The chemical problem at this site on a bacterial VOC domain-containing protein was its mixed character: a binder had to cover small nonpolar side chains along a helix, a loop and a strand while accommodating the charged groups and exposed backbone among them. All structures and outcomes here were computed, and none was checked by experiment.

Target sequence: MAVNPVPEDYAGGVPGLCVDRGAQAVEVYKQAFGADVTMRFDEPDGRLGHAELLIGKARFSVSDEFPEYGVISPKTLGGSPVSLHIYVPDVDQVAERAVAAGMTLLRPVANEFYGDRVARLQDPFGHRWIIASRIENLTVDDMYRRAGRSD

Starting binder, 66 residues: DSDYSLLIIGPFKKEEVEKMDDEELLDKAKEKAKEQYPDYDIDKVDIKYRIRRYDDIVVVVLYVKN

The predicted pose of the binder on its target:
């Protein structure tokens, strides 16, 4: 039997999120995004070693802090420079659920010039999310024109 | 349609708001929205809203025409 070195379900890349409260984070992502937990390993000391979650086809992992290996969270670092950008069928509904699950909506949910309706969220663990629904199919040239650039 | 922005206000603890009628809750949500979105003018006359009630919390959704 042949081993596929790039499994189909992982081919799009898998961001790894470190959080300060792993078990709580998994529950928040389930409630906010309808994330499906596909795998979970807990450490004997009670820390979340690794969980994998799916939002549609978007896969990401979650772990607790392991400072002994240099794995630390946005709470310890004082922020995160990364935003995770995920498309969903109905961004309004997801944003309502995300706020109900304890996330902060950073700006009103609104249409952007580039053809997406966008919710920008920060979760209680310091990670940022850009949740979008595509509402308009634009070419790159259309986007440049709307931004005030010459084609 | 695509002409509305959503301001999502909360969560409020159910016990904090359970004795409020909708108008009182809307006024509370507008006050919190001014704190949360200080650059946004929410005193427009035509704001529509919905109240979402969950087990322990309440969320108010404001529909603001752009």
């Amino acid at each position: 039997m042949a081993v596929n070195p790039v499994p189909e379900d992982y081919a799009g890349g898998v961001p790894g999120l470190c959080v300060d409260r792993g078990a709580q984070a998994v529950e928040v992502y389930k409630q906010a995004f309808g994330a499906d937990v596909t795998m979970r390993f807990d450490e004997p000391d009670g820390r979340l070693g690794h969980a994998e979650l799916l939002i549609g086809k978007a896969r990401f992992s979650v772990s607790d802090e392991f400072p002994e290996y240099g794995v630390i969270s946005p709470k310890t670092l004082g922020g995160s420079p990364v935003s995770l950008h995920i498309y969903v069928p109905d961004v309004d509904q997801v944003a309502e659920r995300a706020v109900a699950a304890g996330m902060t909506l950073l700006r009103p949910v609104a249409n952007e010039f580039y053809g997406d309706r966008v919710a920008r969220l920060q979760d209680p663990f310091g990670h940022r999310w850009i949740i979008a629904s595509r509402i308009e199919n634009l070419t790159v040239d259309d986007m440049y024109r709307r931004a005030g650039r010459s084609d | 349609d695509s002409d509305y922005s959503l301001l999502i206000i909360g969560p409020f603890k159910k016990e904090e708001v359970e004795k409020m009628d909708d108008e009182e809750l809307l006024d509370k949500a507008k006050e919190k929205a001014k704190e949360q979105y200080p650059d946004y003018d929410i005193d427009k006359v035509d704001i529509k809203y919905r109240i979402r009630r969950y087990d322990d919390i309440v969320v108010v959704v404001l529909y603001v025409k752009n």

In the starting model, the binder's first strand paired with the target's backbone at V109 and reached across to the helix spanning D92 to A100. The binder's Q36, Y37 and Y40 met the target loop from L105 to P108. Each step changed one binder residue in the parent sequence, the best design up to that point.

L7→M, in the first strand, was predicted to be beneficial. Both side chains rested on the target's P108, so no new contact explained the gain, though flexible methionine may have fitted the proline ring more closely. M7 entered the parent sequence.

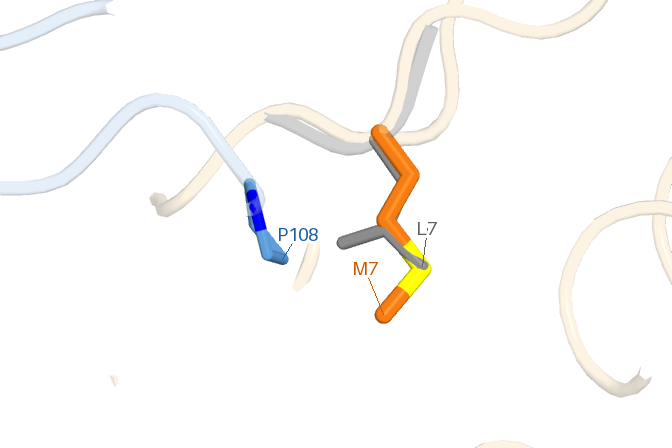
L7→M beside the target's P108, with the old side chain in gray, the new one in orange and target residues in blue. Here and below, any dashes link polar atoms that lie close in one sampled model; only those that persist from model to model count as bonds in the text.

S2→E, in the N-terminal loop, was neutral in the prediction. The backbone hydrogen bond from position 2 to the target's N111 disappeared, but the binder's D3 formed a bond to N111, perhaps compensating. Serine stayed.

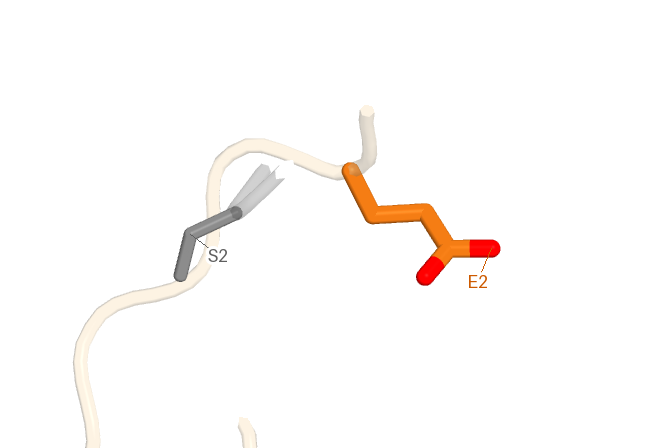
S2→E, with the old binder laid onto the new pose and no target residue near enough to draw.

L6→F came out far behind in the prediction. Like leucine, phenylalanine touched the target's D92 and V109 and kept the backbone pairing with V109. The contacts did not explain the drop, but a broad, rigid ring may have been a poor fit for this first-strand position.

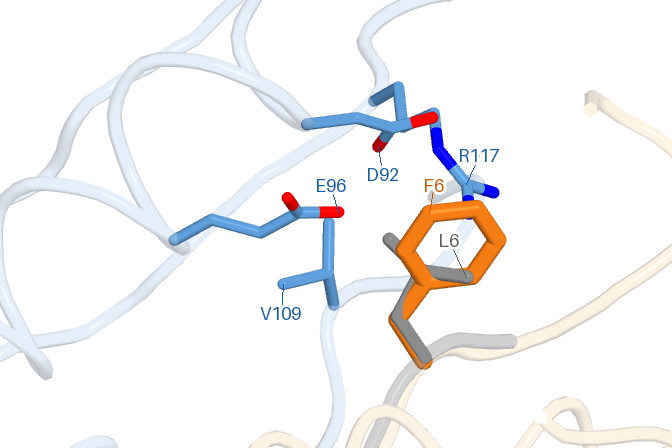
L6→F with the target's D92, E96, V109 and R117.

M7→Q was predicted to be harmful. Glutamine still lay against the target's P108, but it offered a polar amide to a nonpolar ring. With similar reach to methionine, it probably lost on chemistry.

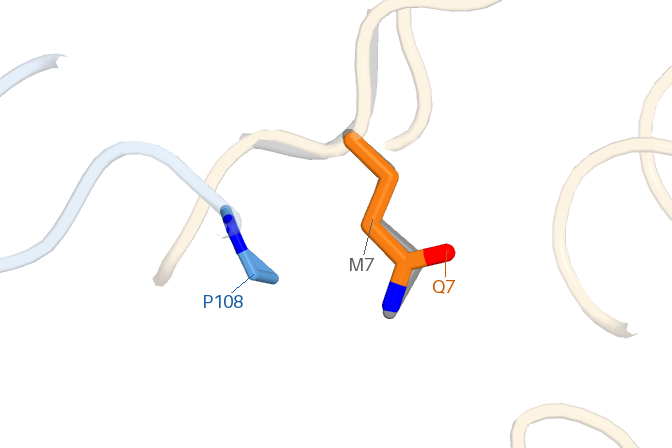
M7→Q next to the target's P108.

I8→K made the binder much less likely to bind, by the model. From the first strand, isoleucine had nestled among the target's A95, E96, V99 and L105, whereas the lysine variant could not be placed with confidence. Burying a charge in this largely nonpolar patch was the likely cost, despite the nearby glutamate.

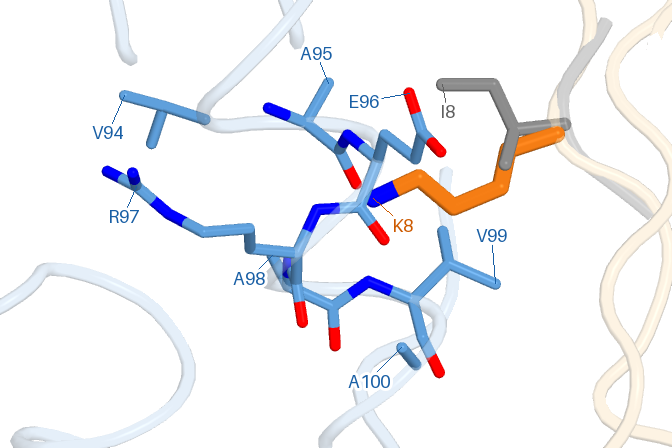
I8→K, laid onto the earlier design's pose, with the target's V94 through A100.

S2→N was predicted to be harmless, though no improvement. Asparagine lost the backbone hydrogen bond to the target's N111 and found no lasting partner, suggesting that this bond mattered little. The parent sequence kept S2.

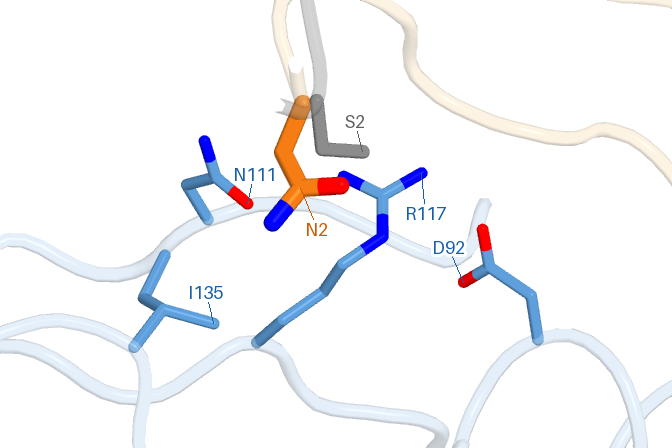
S2→N with the target's D92, N111, R117 and I135.

R52→Y, in the second strand, came out behind in the prediction. Arginine had both lain against the target's E96 and formed a salt bridge with it, while tyrosine kept only the packing. A second bridge to E96, made in the parent sequence by the binder's R50, also vanished. Leaving the carboxylate without these positive partners plausibly explained the loss.

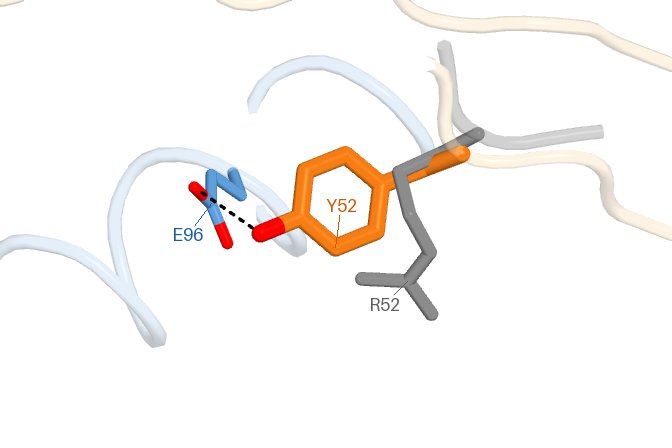
R52→Y beside the target's E96.

Y4→F left the prediction essentially unchanged. This first-strand residue bonded to the target's R117 through its backbone, which needed no hydroxyl, and the bond survived. The binder's R50 again lost its bridge to the target's E96, here without evident cost. Y4 was retained.

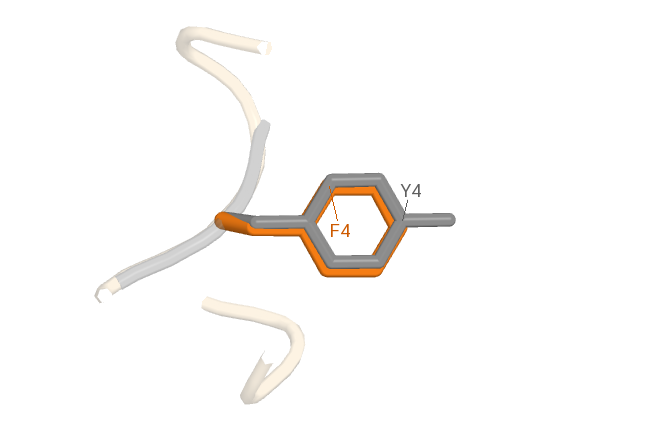
Y4→F, with no target residue close enough to be shown.

Y54→N was predicted to be deleterious. From a binder loop, the tyrosine had covered the target's A100, but the shorter, polar asparagine made no lasting contact. The ring's reach over this small nonpolar residue appeared to matter.

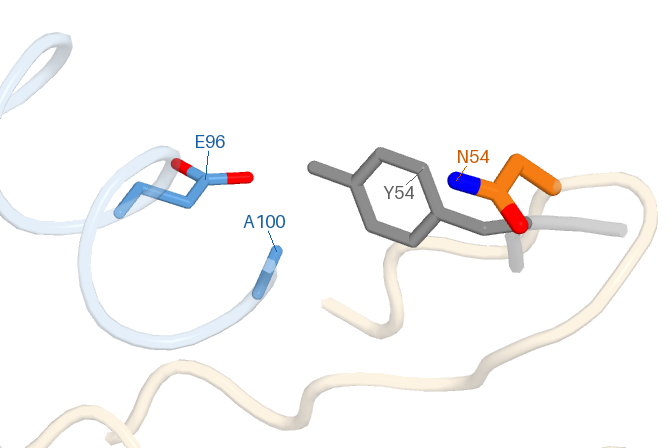
Y54→N with the target's E96 and A100.

R50→L, in the second strand, came out level in the prediction. Leucine gave up the salt bridge to the target's E96 and made no steady contact of its own, while the binder's Y54 gained a hydrogen bond to that glutamate. With R52 still present, a second arginine seemed dispensable. The change was not adopted.

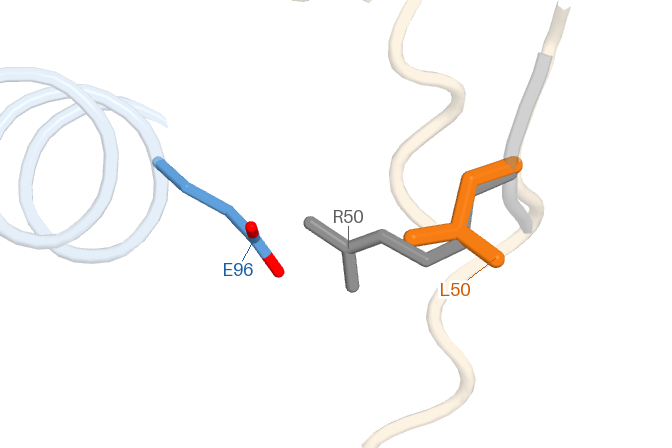
R50→L near the target's E96.

Y37→F made the design more likely to bind, by the model. This loop tyrosine had hydrogen-bonded to the backbone of the target's L105 and leaned on R107 and P108. Phenylalanine gave up the bond but packed along all of L105, L106, R107 and P108. Elsewhere, the binder's P11 gained contact with the target's G102, and R50 lost its bridge to the target's E96. Removing the hydroxyl may have let the ring settle more fully against the loop, outweighing the lost bond. F37 joined M7 in the parent sequence.

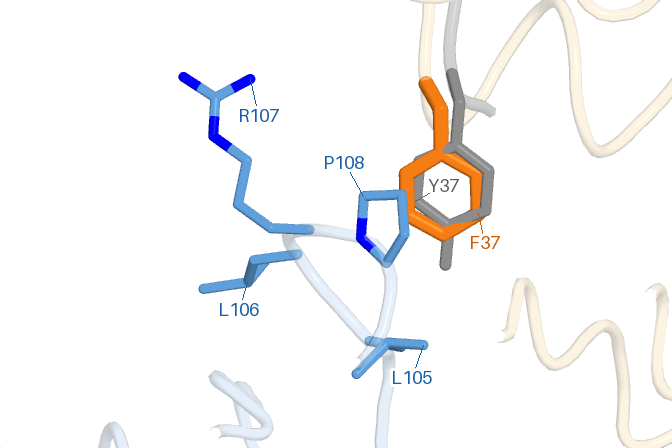
Y37→F against the target's L105, L106, R107 and P108.

I42→L was predicted to be neutral. Neither isomer made steady contact with the target from this loop position, so the interface had little to gain or lose. I42 remained.

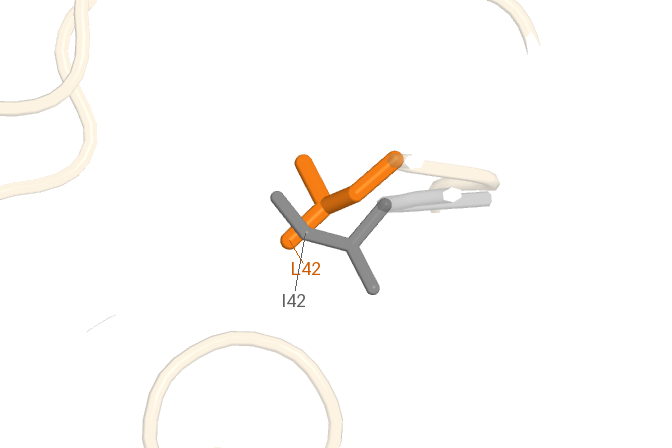
I42→L, with no target residue within drawing range.

P11→G left the binder about as likely to bind, by the model. The loop proline had touched the target's V99 and G102, and glycine let go of both, which suggested that these contacts were peripheral. The parent sequence kept its proline.

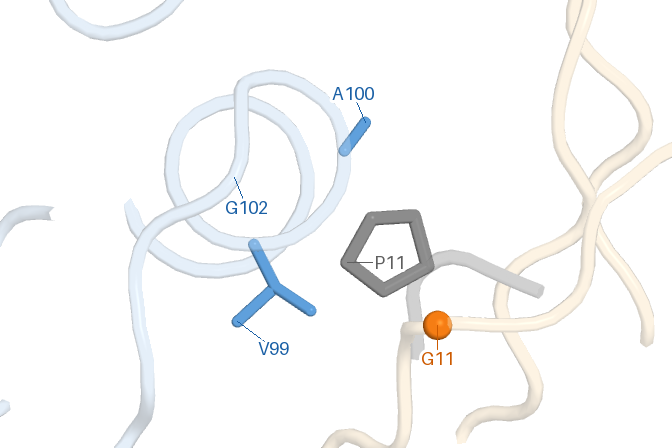
P11→G with the target's V99, A100 and G102.

Y49→W came out neither ahead nor behind in the prediction. This second-strand position had no lasting contact with the target before or after, so the larger ring added nothing to the interface and was not carried forward.

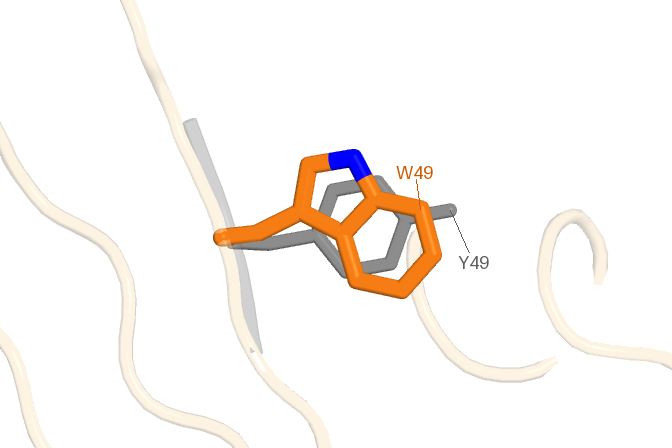
Y49→W, with no target residue near enough to appear.

L6→D was predicted to be strongly deleterious. Leucine had packed against the target's D92 and V109 and paired with the latter's backbone, but with aspartate the model found no reliable binding arrangement. Losing nonpolar surface and setting a negative charge beside D92 probably both contributed. Together with the phenylalanine result, this suggested that position 6 was selective for both shape and chemistry.

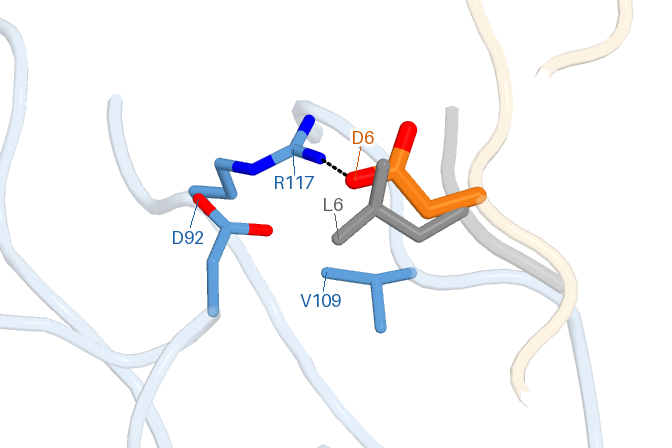
L6→D with the target's D92, V109 and R117.

R52→F was predicted to be very harmful. The ring still touched the target's E96, but the salt bridge was gone, as was the packing of the binder's V61 on that glutamate. Phenylalanine fared worse than tyrosine had in the earlier parent sequence, possibly because it offered the carboxylate no polar group at all.

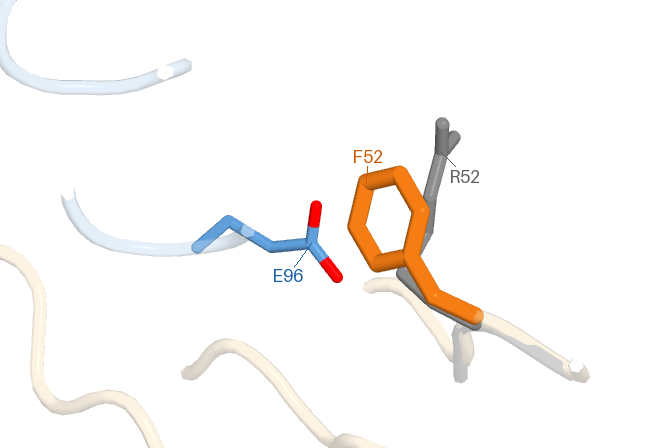
R52→F beside the target's E96.

The best design overall carried L7→M and Y37→F. It came out far ahead of the start in the prediction, with a confidently modelled interface.

Final binder: DSDYSLMIIGPFKKEEVEKMDDEELLDKAKEKAKEQFPDYDIDKVDIKYRIRRYDDIVVVVLYVKN

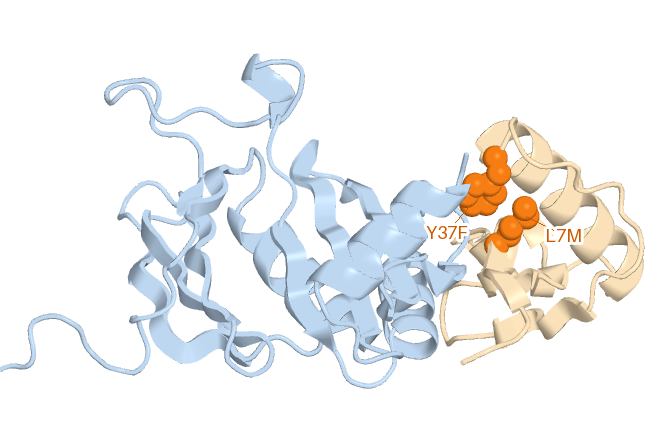
The final complex, with the target in pale blue, the binder in pale orange and the side chains that differ from the start as orange spheres.

For this target, the predictions favored a binder strand paired with the target's V109 and carrying aliphatic side chains: leucine at 6, methionine at 7 over the target's P108, and isoleucine at 8 against its helix. They also favored phenylalanine at 37 along the target's L105 to P108, arginine at 52 to pair with its E96, and tyrosine at 54, which in the final model both covered A100 and hydrogen-bonded to E96. The binder's Q36, Y40, I57, V59 and V61 made contacts but were never varied, while positions 2, 4, 11, 42, 49 and 50 tolerated the substitutions tried. The changes to avoid, by the model, were charge at 6 or 8, an aromatic ring at 6 or 52, and a polar amide at 7 or 54.